# Shaping a minibinder against a nucleoredoxin-like protein

The target is nucleoredoxin-like protein 2, isoform X2, from Dinothrombium tinctorium, possibly just one domain of it. The binder is a 78-residue miniprotein.

Target sequence: MDLIENIQLVRKDGTQVSSSEVFSKQLIGFYFGAGWCAPCRIFTTLLADAYNQIKRDGHEFEIIYVSSDQNVQKFQSYFSELHGDWLAIPFRHEAIKALRQRFRIKGVPVLVIIRTDGTVITDEGRADIQAKGVHAFEHWISQAK

Starting binder: QSSSLEELMRKLMKLYREFEQSDEYHYSNFIFIDDDDDDDDDYYDEEEKEERKKKNREYLREVMRNLLQRQKDIRANQ

Predicted starting complex, target first:
């Protein structure tokens, strides 16, 4: 949680959102990905569909994209093209490497689901989304109790 | 919903066509990213690239089968 404190997160349209707004959510998903990664583009499409349904159901859920894109133009293109209306860490912000180290990220795509107090619910959120779609959120909430 | 699933499948088929037409994507299901262990060789030869591309196509087929089964299950519950 300290790793994203005082960061201005970005939306697809480039507007900024204080990381403090994320701490009001019930669950947060850190999505580690990259646009050069074909499995990531497939997973991003599934995740965006599930995310839209989760939000339509009124759930307090936010995704923060943690980019391994090669340059800012590829980051912006990928984020605007395929991602849902969630948030991202600014391109090459120091928090990206810190988050990879904190969650032991060795590859992409990975989705880590946490409570706002920093407790990890699962580091297999990709598998949950692929198997359960929108119902992944209910599954994660049941584990958070 | 049925129409939401159709839109999702259409988006995935668009990605499939893009993958077949481009060499700029890395096709592995799980890709090690740069870390502090001096792993600086992320280039793959053409044979390894084709094997990874094949694995990605298999992954996409599995995803599409699961979505089609989900659509079939929705119709059976009507």
């Amino acid at each position: 949680m300290d790793l994203i404190e005082n960061i201005q997160l970005v939306r697809k349209d480039g507007t900024q959102v204080s990381s403090s707004e994320v701490f009001s959510k019930q669950l947060i998903g850190f999505y580690f990905g990259a646009g050069w990664c074909a499995p990531c583009r497939i997973f991003t499409t599934l995740l965006a569909d599930a995310y839209n349904q989760i939000k339509r159901d009124g759930h307090e859920f936010e995704i923060i994209y943690v980019s391994s894109d090669q340059n800012v133009q590829k980051f912006q293109s990928y984020f605007s093209e395929l991602h849902g209306d969630w948030l991202a860490i600014p391109f090459r912000h120091e928090a990206i490497k810190a988050l990879r180290q904190r969650f032991r990220i060795k590859g992409v795509p990975v989705l880590v689901i946490i409570r706002t107090d920093g407790t990890v619910i699962t580091d297999e959120g990709r598998a949950d989304i692929q198997a359960k779609g929108v119902h992944a959120f209910e599954h994660w909430i049941s584990q958070a109790k | 919903q049925s129409s939401s699933l159709e839109e999702l499948m259409r988006k995935l088929m668009k990605l499939y066509r893009e993958f077949e037409q481009s060499d700029e994507y890395h096709y592995s299901n799980f890709i090690f990213i740069d870390d502090d262990d001096d792993d600086d060789d992320d280039y793959y030869d053409e044979e390894e690239k084709e094997e990874r591309k094949k694995k990605n196509r298999e992954y996409l087929r599995e995803v599409m089968r699961n979505l089609l089964q989900r659509q079939k299950d929705i119709r059976a519950n009507q």

The site centers on a target helix bearing Ala38, Pro39, Arg41, Ile42, Thr45 and Leu46. Nearby lie Trp36, Gln130, the basic Lys97 and Arg100, and a loop around Lys106. The starting binder meets this surface with two helices and the long, partly acidic loop between them.

All structures and binding effects described here are computed predictions, not laboratory measurements. Each candidate carries substitutions in the binder and is compared with the current lead, initially the starting design.

## The helices around the target's Ile42

Basically, L15F is predicted to move binding nowhere. Leu15, in the binder's first helix, rests against target Arg41. Phenylalanine keeps that contact and also reaches target Ile42 and Leu82, while binder Tyr25 loses touch with target Trp36. There seems to be room for a ring but no net reward, and Leu15 stays.

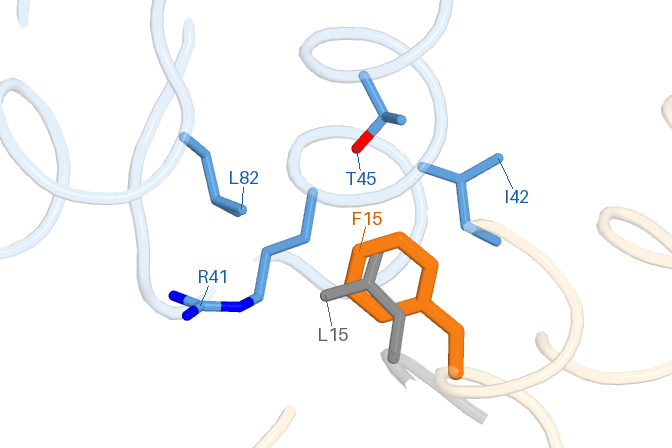
L15F beside target Arg41, Ile42, Thr45 and Leu82, with the old side chain gray, the new one orange and target residues blue. The close-ups each come from a single predicted structure, whose polar contacts are dashed; the discussion ignores those that don't recur across predictions.

Introduce Y59L and what you get is no real shift in predicted binding. Tyr59, in the second helix, lies against target Pro39, Ile42 and Gln130 and hydrogen-bonds to the glutamine. Leucine keeps only the Pro39 and Ile42 contacts, so the hydrogen bond appears dispensable. The lead is unchanged.

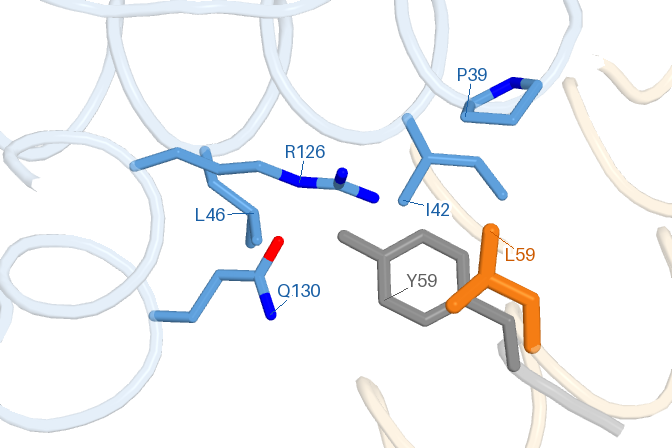
Y59L near target Pro39, Ile42 and Gln130.

When H26L, Y27L, S28M and V63W enter the current lead together, predicted binding weakens. Before, the backbone of binder His26 hydrogen-bonds to target Trp36 and Ala38, while binder Tyr27 meets Ala38, Ser28 grazes Pro39 and Val63 sits on Leu46. The variant has no reliable placement. Tryptophan may crowd the helix interface, but the loop changes could equally be responsible. All four are dropped.

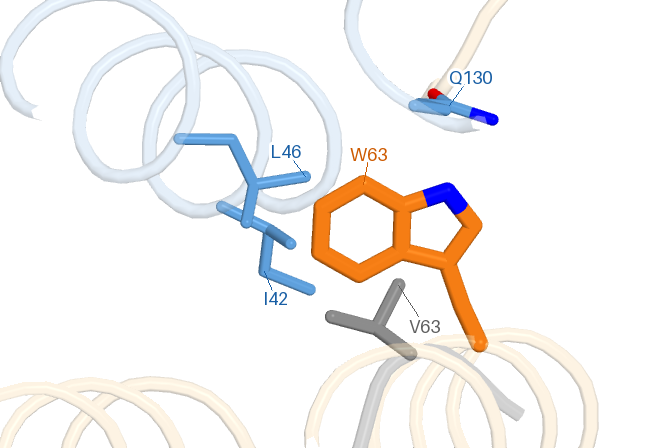
V63W, overlaid on the earlier pose, with target Ile42, Leu46 and Gln130.

## The binder's loop and its flanking helices

Computationally, the binder carrying D35E binds favorably compared with the current lead, and replaces it. Glutamate keeps the negative charge and adds a methylene group of reach. Neither side chain holds a steady target contact from this loop position in these models, so the contacts leave the gain unexplained.

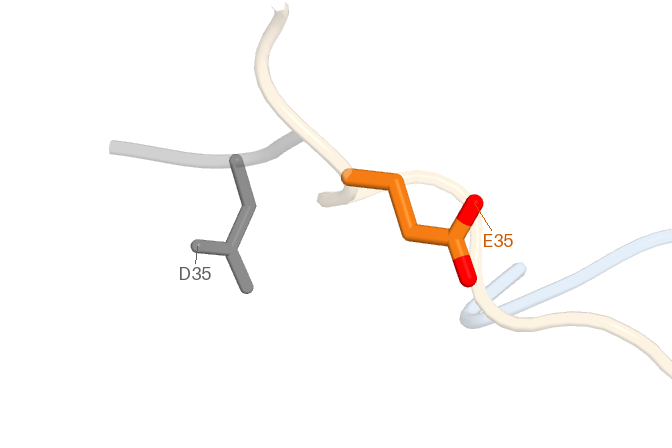
D35E, with the old binder overlaid on the new pose and no target residue close enough to draw.

One would expect the L8F variant to bind far more weakly than the current lead. Leu8, in the first helix, fits against target Thr45, Leu46 and Asp49, and with phenylalanine no trustworthy pose emerges. A rigid, larger ring plausibly fits poorly between the helices, although that is an inference. Leucine is retained.

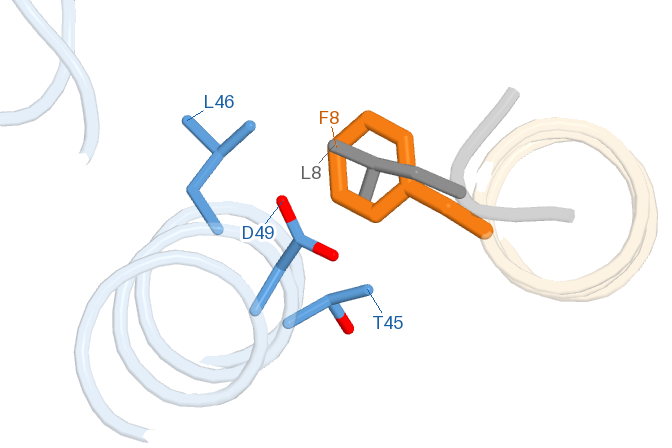
L8F next to target Thr45, Leu46 and Asp49.

Taken together, F19H, Y27E, F30K and L67H push predicted binding sharply downward. In the lead, binder Phe19 covers target Ala38, Arg41 and Ile42, and Tyr27 also meets Ala38. Binder Phe30 brushes target Gly107 and Val108, and Leu67 brushes Leu46. The rejected variant has no dependable pose. Making so many nonpolar contacts polar or charged may be the cause, but no single substitution can be blamed.

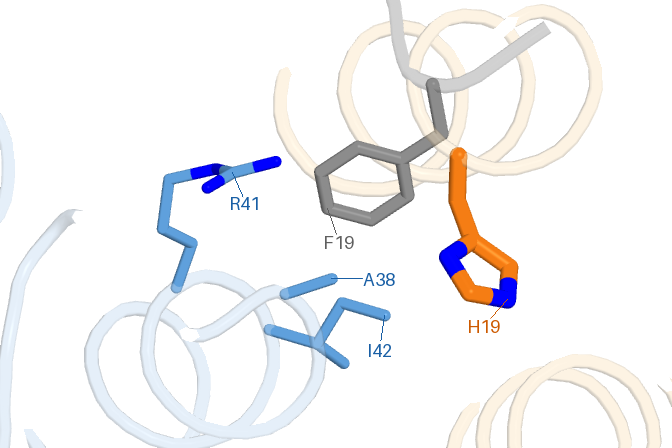
F19H with target Ala38, Arg41 and Ile42.

Introduce F32M and predicted binding holds about level. The loop's Phe32 only skims target Lys106 in this lead, and the more flexible methionine finds no steady partner. There seems to be little to lose here, and Phe32 remains.

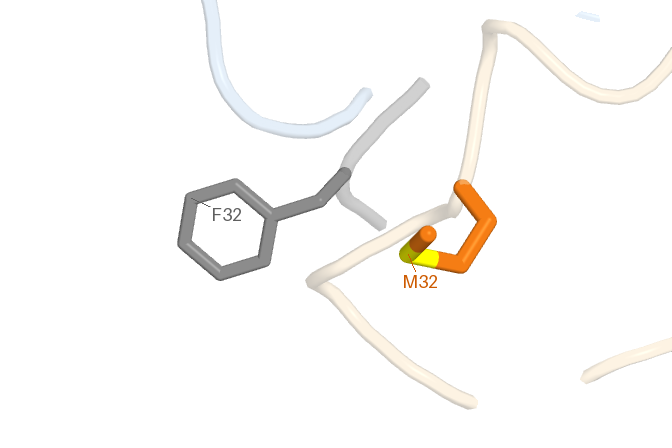
F32M, with the old binder overlaid on the new pose and no target residue near enough to show.

When E24Y, F30Y, I31P and L60F are introduced, predicted binding improves, and all four pass into the new lead. Binder Glu24 has no steady partner, whereas Tyr24 lies against target Trp36. Pro31 keeps isoleucine's contact with Trp36 but gives up target Cys37. Tyr30, like the phenylalanine before it, only grazes the target's Gly107 loop, and Phe60 takes over leucine's contact with target Ile42. Aromatic packing on the tryptophan and a loop stiffened by proline are plausible benefits, but the credit belongs to the group.

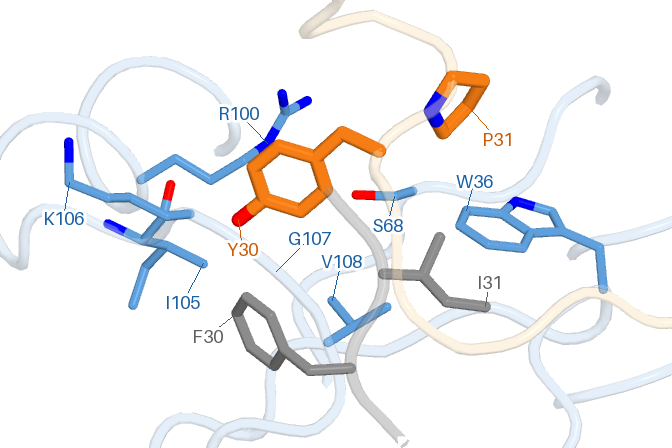
F30Y and I31P near target Trp36, Ser68, Lys106 and Gly107, with the old binder overlaid on the new pose.

## The second helix and the middle of the loop

In the model, the binder carrying Y30F, E62V, V63N and R70A binds far less favorably than the current lead and is discarded. Binder Glu62 and Arg70 both hydrogen-bond to target Gln130, the arginine to its backbone, and neither valine nor alanine has a side chain able to do so. Val63 nestles against target Ile42, Leu46 and Gln130, whereas the polar Asn63 makes no lasting contact. Phe30 settles on target Trp36, and the whole pose shifts. Loosening of the second helix is a reasonable explanation, though the changes are not separated.

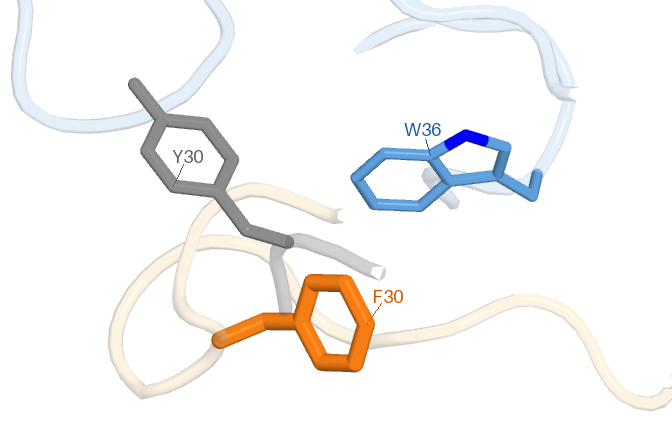
Y30F beside target Trp36, with the old binder overlaid on the new pose.

One would expect the D34Y variant to bind about as tightly as the current lead. The loop's Asp34 has no steady partner, and tyrosine merely brushes target Lys97. So glancing a contact probably buries little surface, and aspartate stays.

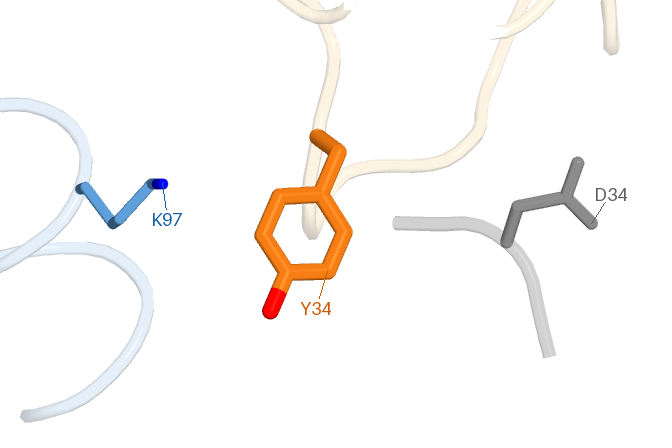
D34Y near target Lys97.

On its own, Y30F leaves predicted binding essentially where it is. Tyr30 lightly touches target Trp36, Lys106 and Gly107, and phenylalanine grazes only Trp36. Tyr30 is kept, but its hydroxyl looks unimportant. This also suggests that the large loss in the group containing V63N comes from the second helix.

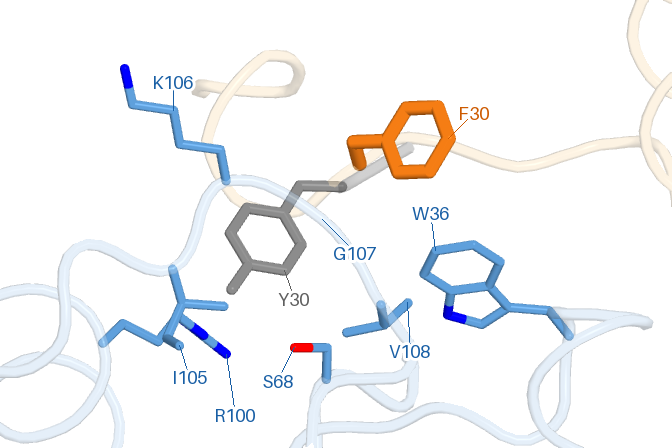
Y30F among target Trp36, Ser68, Lys106 and Gly107.

Introduce L15V, P31N, Y59E and R70Y together and what you get is a decline in predicted binding. Val15 sits more firmly on target Arg41 and Ile42 than leucine does, but Asn31 abandons proline's contact with target Trp36. Glu59 trades tyrosine's contacts with target Pro39, Ile42 and Gln130 for a salt bridge to Arg126. Tyr70 loses arginine's hydrogen bond to Gln130 and only skims target Val134 and His135. The new charge pair apparently cannot offset the combined losses, and the lead stands.

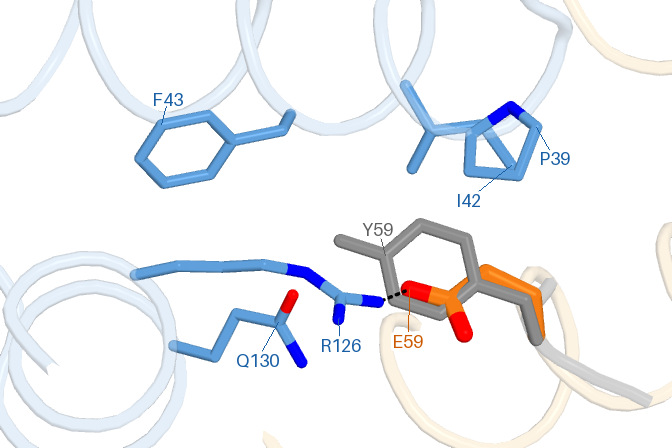
Y59E with target Pro39, Ile42, Arg126 and Gln130.

When Y59N alone is introduced, predicted binding is essentially unchanged. Asparagine also gives up tyrosine's contacts with target Pro39, Ile42 and Gln130, and hydrogen-bonds to target Arg126 instead. Tyr59 stays, but losing its ring is probably not enough to explain the preceding decline.

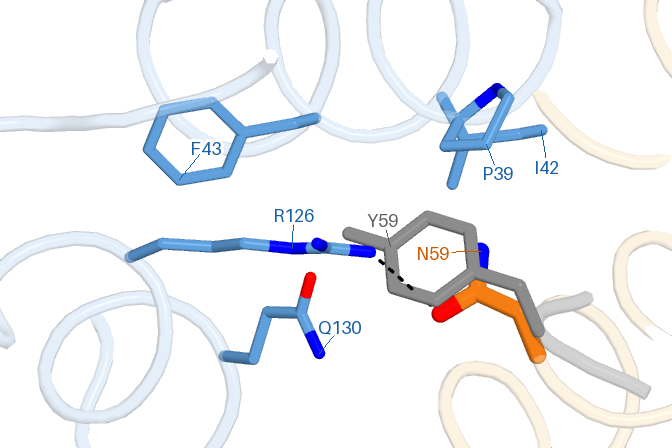
Y59N near target Pro39, Ile42, Arg126 and Gln130.

## The first helix and the start of the loop

Computationally, the binder carrying L15Q, F19N, Y30F and Y59F binds comparably to the current lead, which is kept. Gln15 lies along target Arg41 and Ile42, which leucine only brushes. Asn19 loses phenylalanine's contact with Ile42 but stays on target Ala38 and Arg41, adding a hydrogen bond to the Ala38 backbone. Phe30 loses its light contacts, and Phe59 preserves tyrosine's packing without the bond to target Gln130. Polar groups seem tolerable on this part of the helix, perhaps when they find a partner.

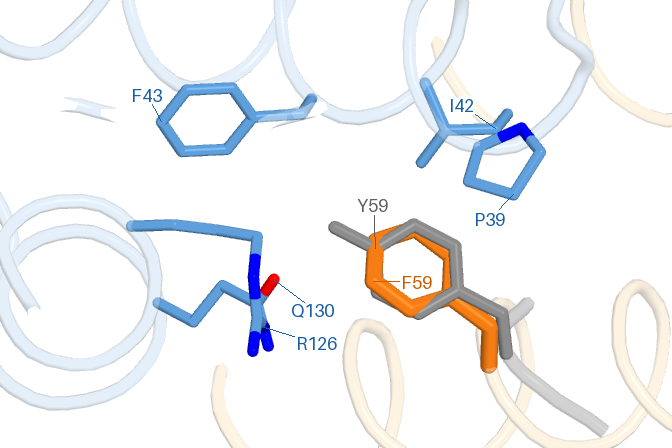
Y59F beside target Pro39, Ile42 and Gln130.

One would expect the F19L variant to bind more tightly than the current lead, and it takes over that role. Leucine meets the same target residues as phenylalanine: Ala38, Arg41 and Ile42. Elsewhere, binder Tyr24 gains a hydrogen bond to target Gln70, while binder Leu8 slips off target Thr45 and Leu46. The smaller nonpolar side chain may let the helix and loop settle more comfortably, though the contacts do not establish this.

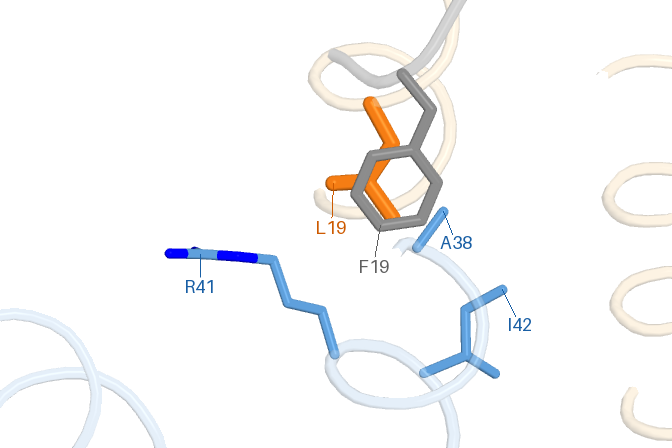
F19L against target Ala38, Arg41 and Ile42.

As a set, L8S, Y25M, Y30I and E35D push predicted binding downward and are not kept. Ser8 hydrogen-bonds to target Asp49, which leucine simply leans on, and Ile30 adds only faint contacts around target Gly107. Binder Tyr25 lies against target Trp36, Ala38 and Arg41, with a backbone hydrogen bond to Ala38, whereas methionine just grazes Ala38. In this lead Glu35 reaches target Arg92 and forms a salt bridge with Lys97, which the shorter aspartate only brushes. The loss of Tyr25 is a likely contributor, and E35D reverses an earlier gain, but neither is tested alone here.

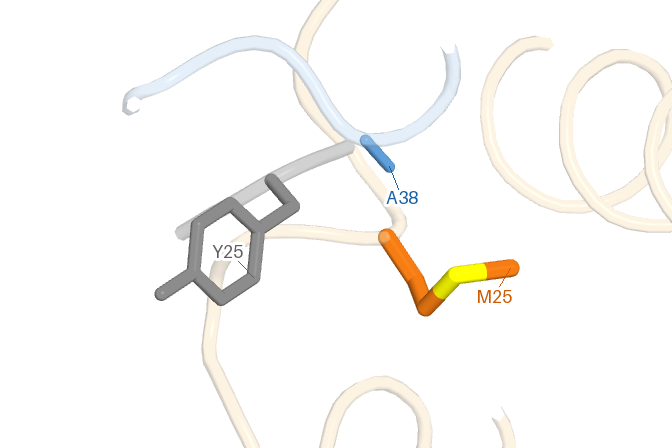
Y25M near target Ala38, with the old binder overlaid on the new pose.

## The loop's acidic stretch

Introduce D36E and no clear shift in binding is predicted. Neither acid holds a steady target contact, so the extra length seems to buy nothing. Binder Tyr24 loses its bond to target Gln70 and Pro31 leaves target Trp36, without an evident penalty. Asp36 stays.

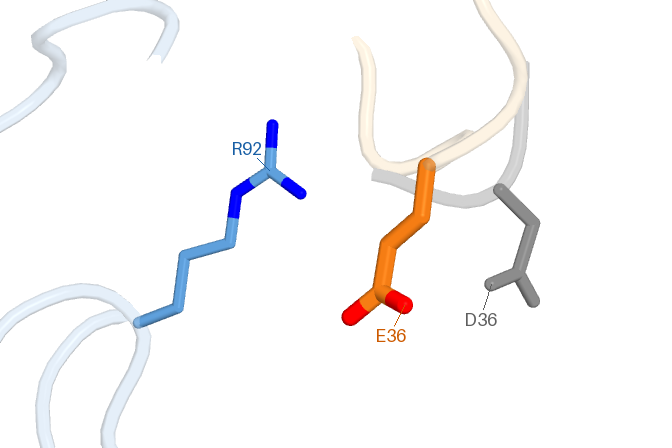
D36E near target Arg92.

When E35R is introduced into the current lead, predicted binding is much the same. Arginine gives up glutamate's contact with target Arg92 and its salt bridge to Lys97, and finds no new partner. The loop rearranges, with binder His26 forming backbone hydrogen bonds to target Trp36 and Ala38 as Tyr25 loses its own. That may compensate, but the salt bridge looks inessential. Glu35 is retained.

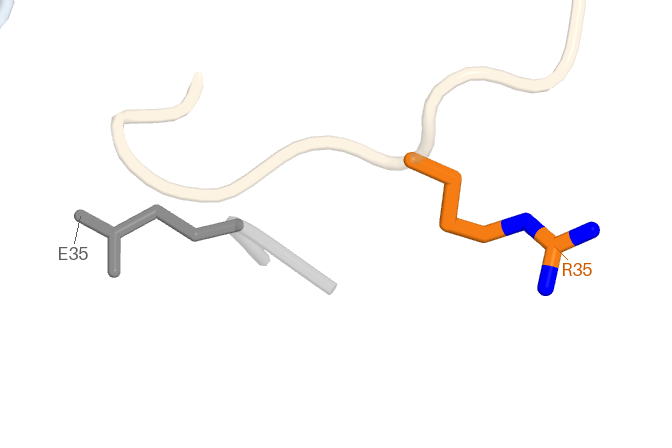
E35R, with the old binder overlaid on the new pose and no target residue within drawing range.

## The whole interface

The best design combines F19L, E24Y, F30Y, I31P, D35E and L60F. It is predicted to bind far better than the starting design, with a confidently modelled interface.

Final binder: QSSSLEELMRKLMKLYRELEQSDYYHYSNYPFIDEDDDDDDDYYDEEEKEERKKKNREYFREVMRNLLQRQKDIRANQ

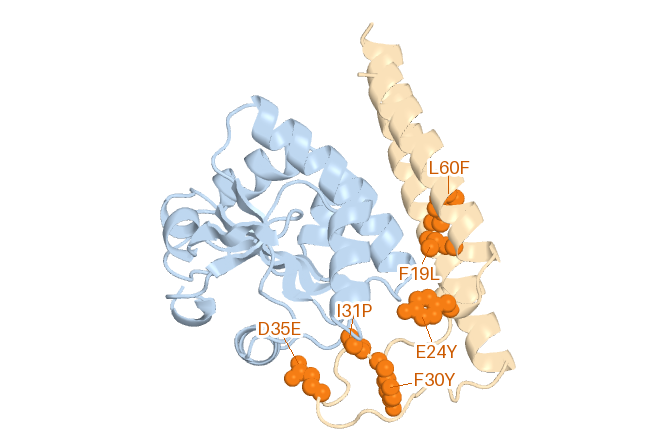
The final complex, with the target pale blue, the binder pale orange and side chains that differ from the start as orange spheres.

The predictions favor nonpolar cover for the target helix around Ile42 and Leu46, supplied by binder Leu12, Leu15, Leu19, Phe60, Val63 and Leu67. Bigger is not reliably better: leucine beats phenylalanine at binder positions 8 and 19, while position 15 accepts either. Around target Trp36, the favored arrangement is aromatic Tyr24 and Tyr25 with Pro31, although evidence for all three comes from grouped substitutions.

At the edges, binder Phe32 lies on the target's Lys106 loop and Arg70 hydrogen-bonds to the Gln130 backbone. Glutamate is preferred to aspartate at binder position 35, even though its salt bridge appears optional. Binder positions 30, 34, 36 and 59 tolerate the single substitutions tried.

The predictions argue against a bulky ring at binder position 8 and against making several nonpolar contacts polar or charged at once. They also suggest caution with Val63 and Arg70, since every candidate that replaces either fares worse, though always alongside other changes.